# A minibinder against a DjlA N-terminal domain protein

The target is the co-chaperone DjlA N-terminal domain-containing protein from Bacteroidales.

Target sequence: MKTNELYLKTAFCCMACDGDIATEEIELIKEYVAAHPDLFADIDIEQTLNIYINAINRSGAHFLVAYIDELANDTLSENEKLEIIRLAISIIEADKNIEYSEVSFFKRIRTQFRTLSDEQILNILPGREIFMLPDNNEDKYDFGDFKFDNIKLSKFM

Starting binder sequence: PSEAEFKFAKLMRDMDVDLSGAAREIKEAIDSGASEQWVKWLQNVYSSLAELKQREIAEFEAKMAAQ

Backbone model:
């Protein structure tokens, strides 16, 4: 997968990880994309987000499991891993109420990047200790029941 | 139990696992002679998660009271 597609999928999964995605959360993703155009070059954002919404409505939590497996199997540079970390934290913080499901999902992302130290992650976003939940080694890809709002994406079509 | 009560119970169990893990990391850091700064940082992870758990409890209790 192209790295810029992986960045967009990261943003989507961070918003969808609580089993619910609203129009407001899609707009926050689009705002982040607009603020970081070099990360998302050559992507049809609206078409790709529509593909993700259709896929997650069809496969539920397996979409998130597939994303985590993709992170684990991709050859990513240290800088690309750190950018994914920055992106994930920024997206999770965008709606101001950090949810446990979001920081728990962030743990799933972070634990795929075992070559990164906690110090490297903390240097990116100091004062965000809640993002550093312990790696219990027993963690499963159990994202619970997914229930997605019926999102009308006519403005993406 | 209702669907909301099942989801809340799962949330509480998951958060308790992470709280236990955070406490274990604090103990391991102390036992290994980690710096006071690092131990304090780990304690902040624990306290932030504990605070988040109290918020989840309060939100669920408010939801049940409104029914």
């Amino acid at each position: 997968m192209k790295t810029n597609e992986l960045y967009l999928k990261t943003a989507f999964c961070c918003m969808a990880c609580d089993g619910d995605i609203a129009t407001e959360e899609i707009e926050l993703i689009k705002e982040y994309v607009a603020a970081h155009p070099d990360l998302f070059a050559d992507i049809d954002i609206e078409q790709t987000l529509n593909i993700y919404i259709n896929a997650i409505n069809r496969s539920g939590a397996h979409f998130l499991v597939a994303y985590i497996d993709e992170l684990a199997n991709d050859t990513l540079s240290e800088n690309e891993k750190l950018e994914i970390i920055r992106l994930a934290i920024s997206i999770i913080e965008a709606d101001k109420n950090i949810e446990y499901s979001e920081v728990s999902f962030f743990k799933r992302i972070r634990t795929q990047f075992r070559t990164l130290s906690d110090e490297q992650i903390l240097n990116i976003l100091p004062g965000r200790e809640i993002f550093m939940l312990p790696d219990n080694n027993e963690d499963k890809y159990d994202f619970g029941d997914f229930k997605f709002d019926n999102i009308k994406l006519s403005k993406f079509m | 139990p209702s669907e909301a009560e099942f989801k809340f119970a799962k949330l509480m169990r998951d958060m308790d696992v992470d709280l236990s893990g955070a406490a274990r990391e604090i103990k391991e850091a102390i036992d290994s002679g980690a710096s006071e700064q690092w131990v304090k940082w780990l304690q902040n992870v624990y306290s932030s998660l504990a605070e988040l758990k109290q918020r989840e409890i309060a939100e669920f209790e408010a939801k049940m009271a409104a029914q």

The structures and binding effects described here, however plausible, are computed predictions rather than measurements.

## The middle of each helix

Round 1 makes the swap D18W in the binder's first helix. D18 hydrogen-bonds to target Y100 and N136, leans on Y100 and forms a salt bridge with target K107. The predicted outcome is a large loss of affinity, so the starting design remains the parent, the best so far. The tryptophan keeps the Y100 contacts and spreads over target L133, P134 and N136, but the salt bridge goes, and binder D14 and L49 each lose a contact with Y100. Its bulk probably disturbs the surrounding fit.

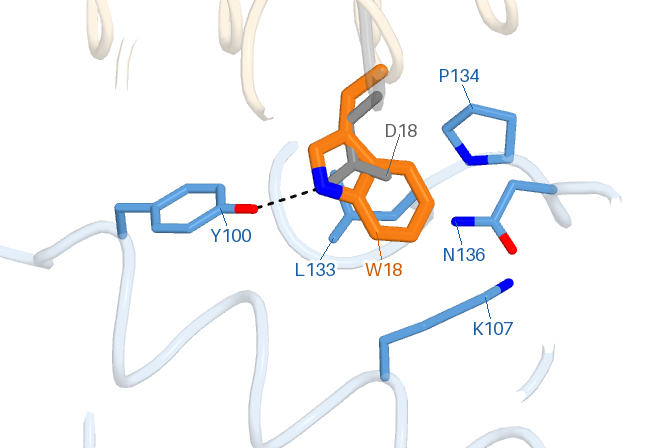
D18W beside target Y100, K107 and N136, with the old side chain gray, the new one orange and target residues blue. Dashes in these pictures mark polar contacts in a single prediction; the text counts only contacts that most of the models share.

Round 2 tries V17R next door, where the valine only grazes target N136. Predicted affinity after the swap is about unchanged, and the parent stays. The arginine rests against target E138 without forming a salt bridge, which apparently adds little.

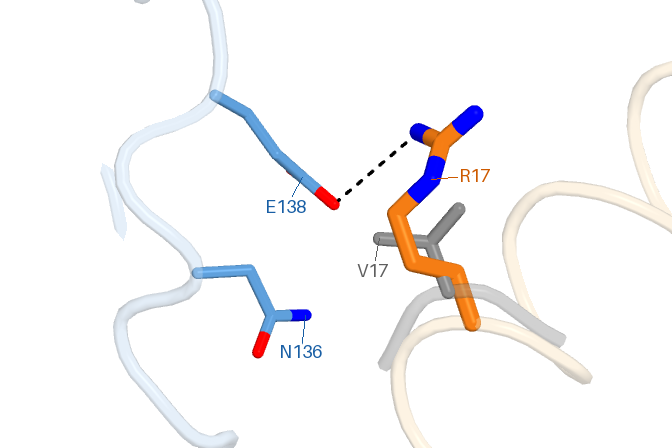
V17R with target N136 and E138.

Round 3 moves to the second helix with V45T. The valine sits against target E129 and M132. Put simply, the swap is predicted to make the binder stick more tightly, and this variant becomes the parent. Threonine still touches E129 and adds a hydrogen bond to its backbone, while binder E56 gains one to the backbone of target Y100. The likely advantage is a useful hydroxyl on a side chain of nearly the same shape.

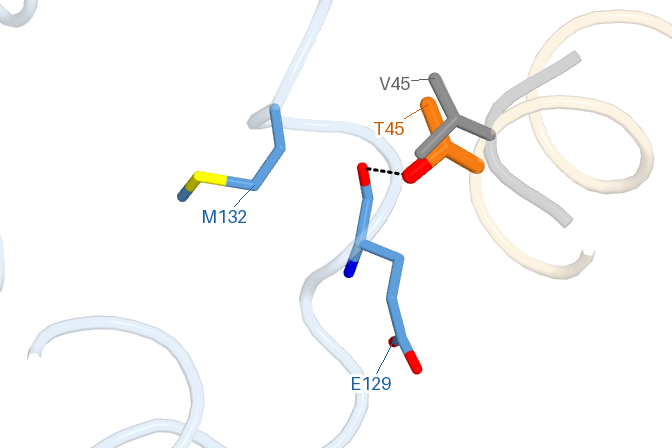
V45T with target E129 and M132.

## Around target P134 and the edges of the site

Round 4 combines D18T/R24E/S48A. In this parent D18 hydrogen-bonds to target Y100 and N136, R24 brushes target N136, and S48 lies against target I130. Predicted binding stays about level, and none of the swaps is kept. T18 retains the Y100 bond, A48 still meets I130, and E24 has no lasting contact. A small polar residue seems acceptable at 18, although the three effects could offset one another.

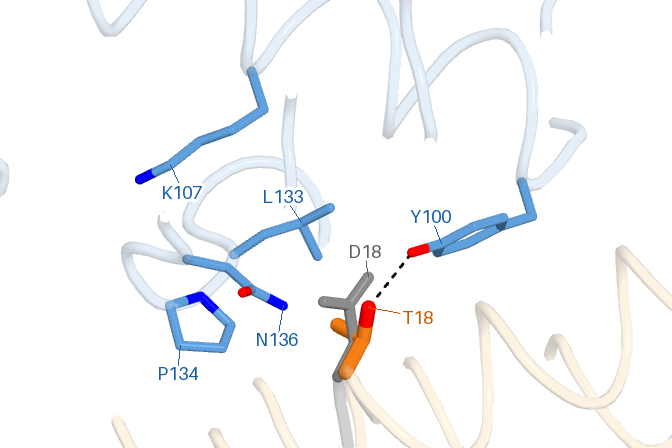
D18T with target Y100, L133, P134 and N136.

Round 5 brings E25M/L52Y/E59N. Binder E25 rests on target P134, L52 touches target Y100 and I130, and E59 lies near the like charge of target E99. Under these swaps, predicted affinity moves sharply downward. The variant cannot be placed reliably on the target, so there are no new contacts to tell us which swap is responsible.

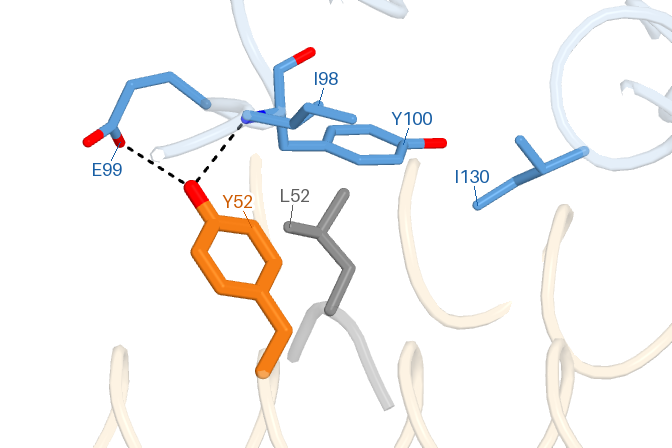
L52Y with target I98, E99, Y100 and I130.

Round 6 makes E25W, replacing the glutamate that lies against target P134. The predicted outcome is a loss of affinity. Tryptophan touches the same proline, and binder A22 and R24 even gain contacts, so the contacts do not explain the loss.

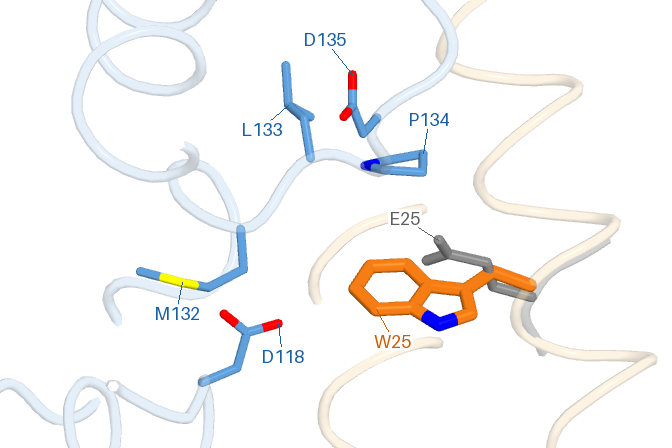
E25W with target M132, L133, P134 and D135.

Round 7 tries F6R, early in the first helix, where the phenylalanine has no consistent partner on the target. Modelled affinity afterward is essentially unchanged. The arginine finds no partner either, which probably explains why so different a side chain is tolerated.

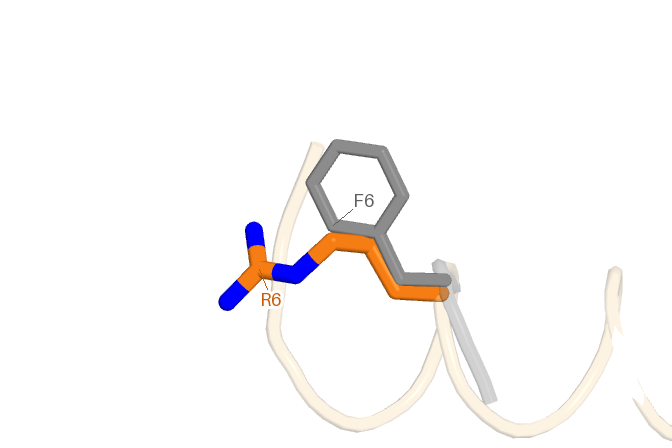
F6R, with no target residue close enough to draw.

Round 8 makes E25G, removing the side chain that touches target P134. In short, the binder is expected to stick much as before. Glycine makes no stable contact, suggesting that the glutamate's touch on the proline is dispensable.

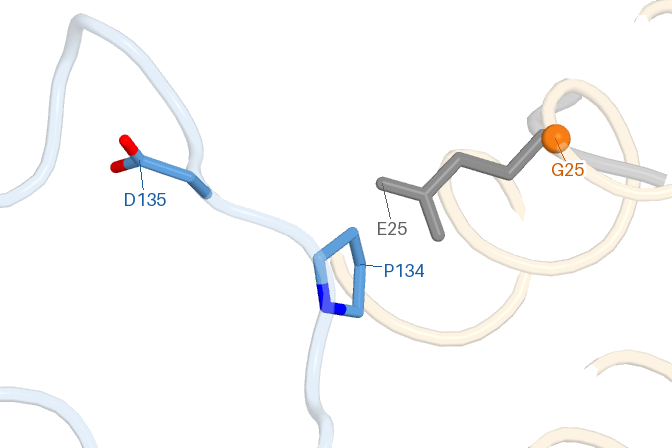
E25G with target P134 and D135.

## Along the second helix

Round 9 tests W41R. The tryptophan lies across target E119, L122 and E129. Predicted binding stays put. Arginine still covers L122 and E129 and adds a hydrogen bond to target N123, while binder N44 loses its bond to E129. The long aliphatic stem may stand in for the ring, with the polar changes roughly cancelling.

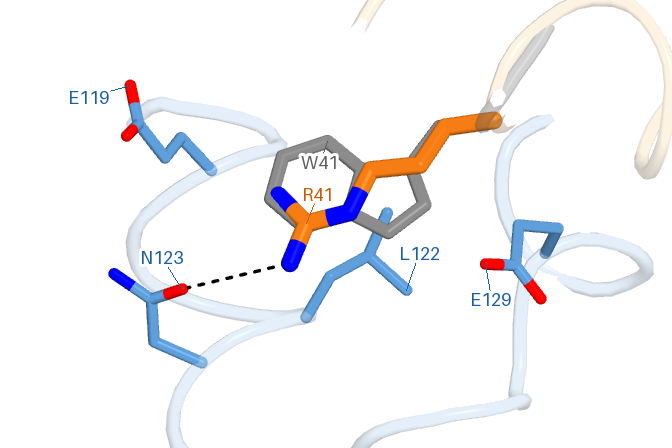
W41R with target E119, L122, N123 and E129.

Round 10 takes L52Y alone, replacing the leucine against target Y100 and I130. Under this swap, computed affinity falls steeply. Tyrosine hydrogen-bonds to the backbone of target I98 and Y100, but its packing shifts off Y100 to I98 and E99, and binder D14 and E56 each lose a Y100 contact. The new bonds seem a poor trade for leucine's fit. This swap could be enough to account for round 5.

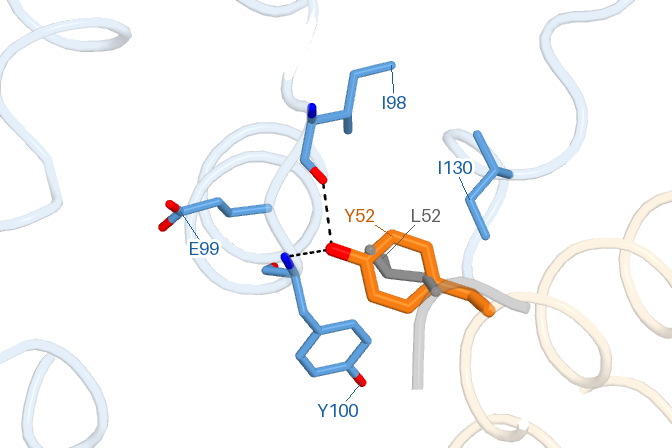
L52Y with target I98, E99, Y100 and I130.

Round 11 reverses a charge with E56K. The glutamate hydrogen-bonds to the backbone of target Y100. The prediction is no real change in affinity. That bond disappears, while binder K56 and R55 both form salt bridges with target E99. Such pairs must compete with water, and here they may only replace what is lost.

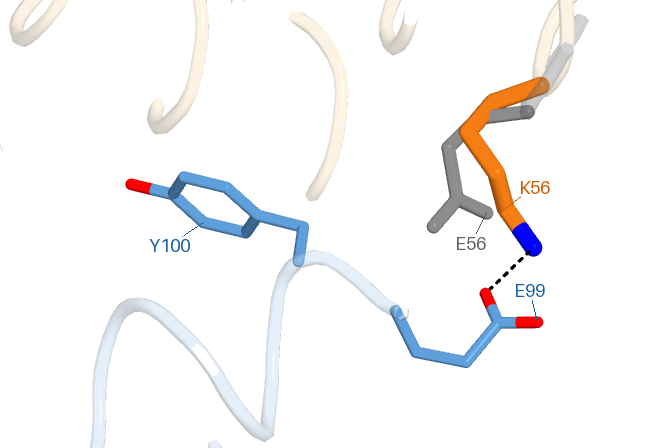
E56K with target E99 and Y100.

## The cluster around target Y100 and its outskirts

Round 12 makes D18F, still on the V45T parent. The aspartate hydrogen-bonds to target Y100 and N136 and touches target P134. Predicted affinity after the swap is greatly reduced. Phenylalanine lies against target Y100, L133 and P134 but makes neither hydrogen bond, and binder D14 and L49 no longer pack against Y100. As with tryptophan, a large ring probably crowds this spot.

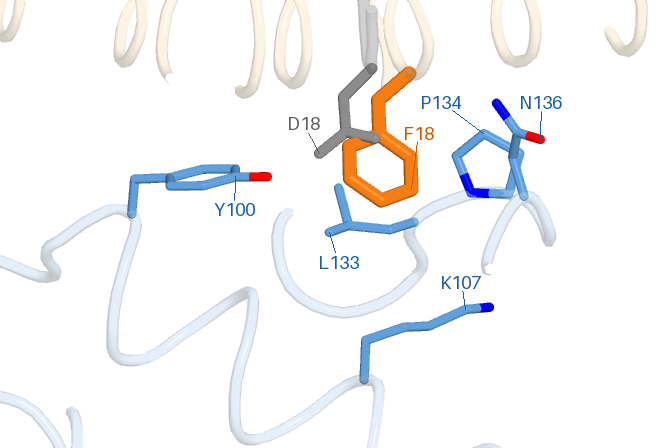
D18F with target Y100, L133, P134 and N136.

Round 13 tries L52Q, again at the leucine touching target Y100 and I130. Put simply, the binder is predicted to hold less tightly. Glutamine keeps I130 and bonds to the backbone of target I98, but it leaves Y100, and binder R55 loses its own bond to I98. Both replacements at 52 thus point to the value of nonpolar packing against Y100.

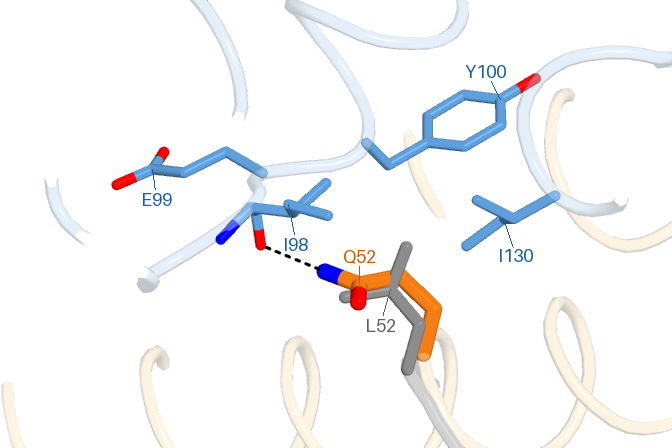
L52Q with target I98, Y100 and I130.

Round 14 combines M15E/D18R/E56D. All three parent residues touch target Y100: M15 through packing, D18 through packing and a hydrogen bond, and E56 through a bond to its backbone. Predicted binding goes far down, and no dependable bound arrangement emerges. New charges beside the tyrosine ring, or an arginine near target K107, could be at fault, but the effects cannot be separated.

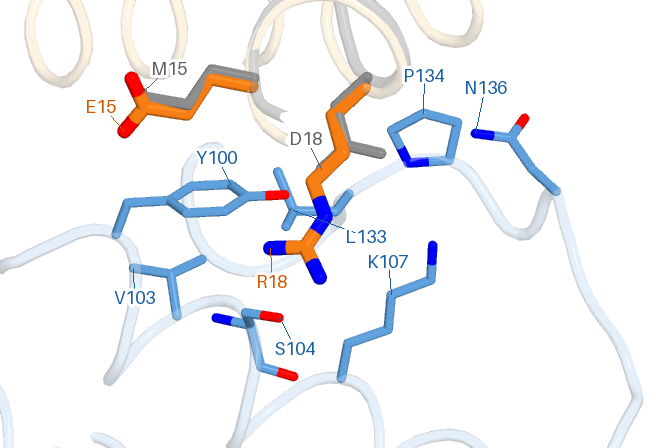
D18R and M15E, laid onto the parent's pose, with target Y100, V103, K107 and N136.

Round 15 makes E3R near the binder's N-terminus, where the glutamate has no persistent target contact. Under this swap, expected affinity hardly moves. Arginine also stays unengaged, so the charge here seems to matter little.

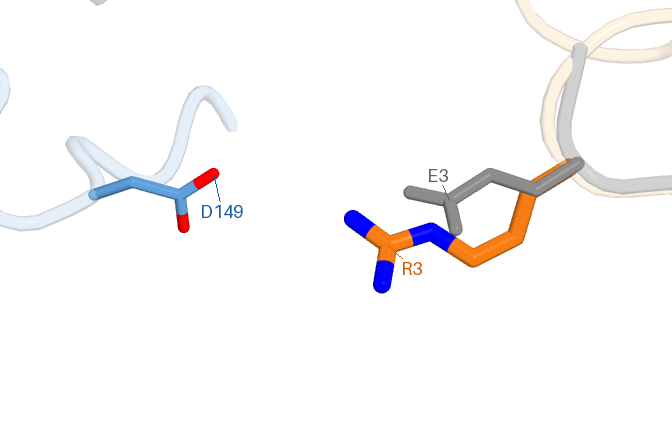
E3R with target D149.

Round 16 joins D18W/N44T/L52Y. Binder D18 hydrogen-bonds to target Y100 and N136, N44 bonds to target E129, and L52 sits against target Y100 and I130. The predicted outcome is a large loss of affinity, with no trustworthy placement of the binder. D18W and L52Y each do severe predicted damage alone and are the likely causes, leaving the effect of N44T unknown.

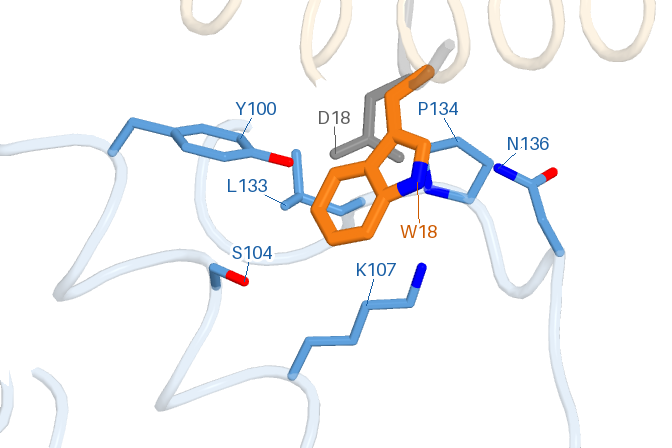
D18W, laid onto the parent's pose, with target Y100, S104, K107 and N136.

## Polar side chains across the target face

Round 17 tries L42K in the second helix, where the leucine makes no regular contact with the target. Predicted affinity after the swap is improved, and K42 joins T45 in the new parent. Lysine forms a salt bridge with target D118. The gain probably comes from reaching an unused partner without giving up an existing contact, in contrast to E56K.

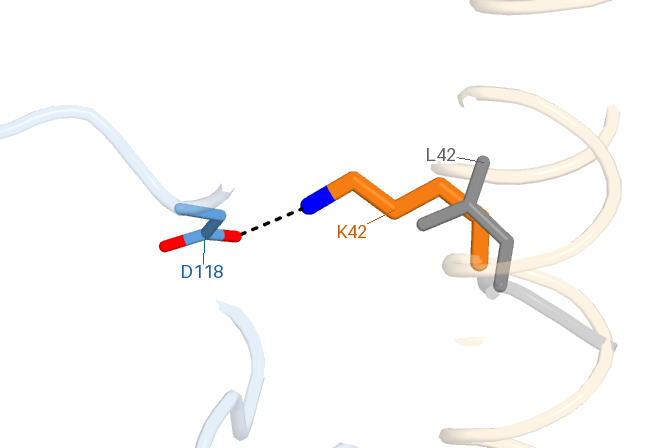
L42K with target D118.

Round 18 makes R24Q. In this parent the arginine hydrogen-bonds to target N136. Simply put, the binder is expected to stick about as well as before, and R24 stays. Glutamine has no settled contact, but binder D18 picks up a bond to N136 and T45 meets target L133, which may compensate.

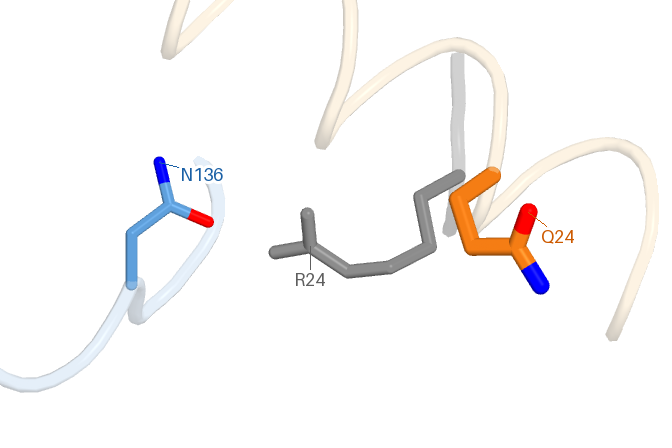
R24Q with target N136.

Round 19 combines L11M/D18N/R55K. Binder L11 rests on target Y100, D18 bonds to that tyrosine and pairs with target K107, and R55 only skims target I98. Predicted binding goes up, and all three swaps are kept. M11 maintains the Y100 packing. N18 hydrogen-bonds to Y100 and K107 and touches target L133, while K55 bonds to target N97 and the I98 backbone. These bonds may outweigh the lost salt bridge and a lost backbone bond between binder D14 and Y100, but no single swap can take the credit.

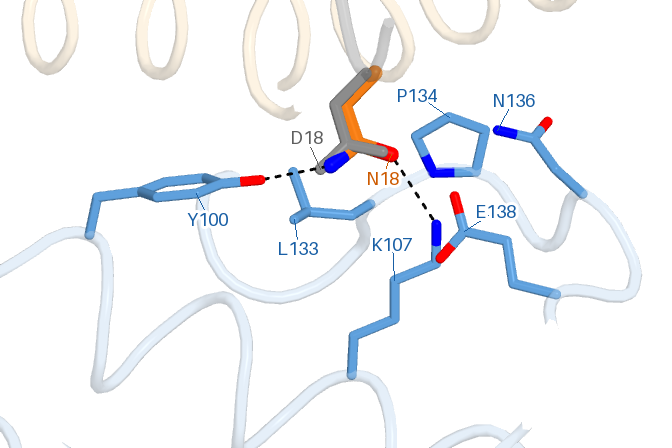
D18N with target Y100, K107, L133 and N136.

## The interface as a whole

The best design carries L11M/D18N/L42K/V45T/R55K. It is predicted to bind far better than the start, and its interface is modelled with confidence.

Final binder sequence: PSEAEFKFAKMMRDMDVNLSGAAREIKEAIDSGASEQWVKWKQNTYSSLAELKQKEIAEFEAKMAAQ

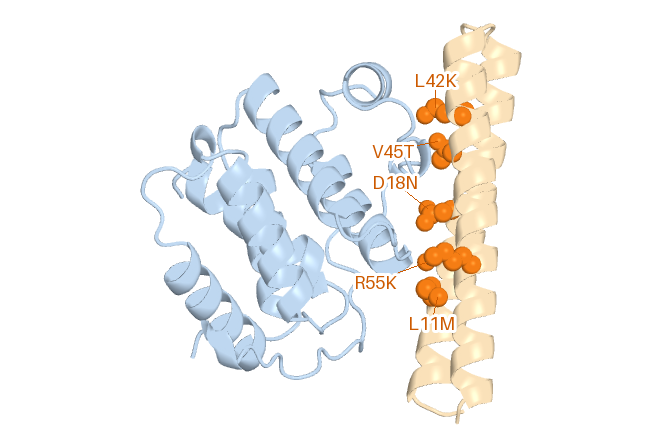
The final complex, with the target pale blue, the binder pale orange and side chains that differ from the start as orange spheres.

The predictions favor a binder built around target Y100, enclosed by binder M11, D14, M15, L49, L52 and E56, with both leucines also reaching target I130. At binder position 18 they favor a compact side chain that can hydrogen-bond: aspartate or, as seen alongside other swaps, asparagine or threonine. At 52 they favor leucine. Around this core, they reward polar contacts that cost little packing, namely threonine at 45 for the backbone of target E129 and lysine at 42 for target D118. Lysine at 55, facing target N97 and I98, is supported only as part of a group.

Binder positions 3, 6, 17, 24, 41 and 56 tolerate the single swaps tried, and 25 accepts glycine. The predictions argue against large aromatic rings at 18, tyrosine or glutamine at 52, and tryptophan at 25. Above all, they disfavor extra contacts that come at the expense of the packing around target Y100.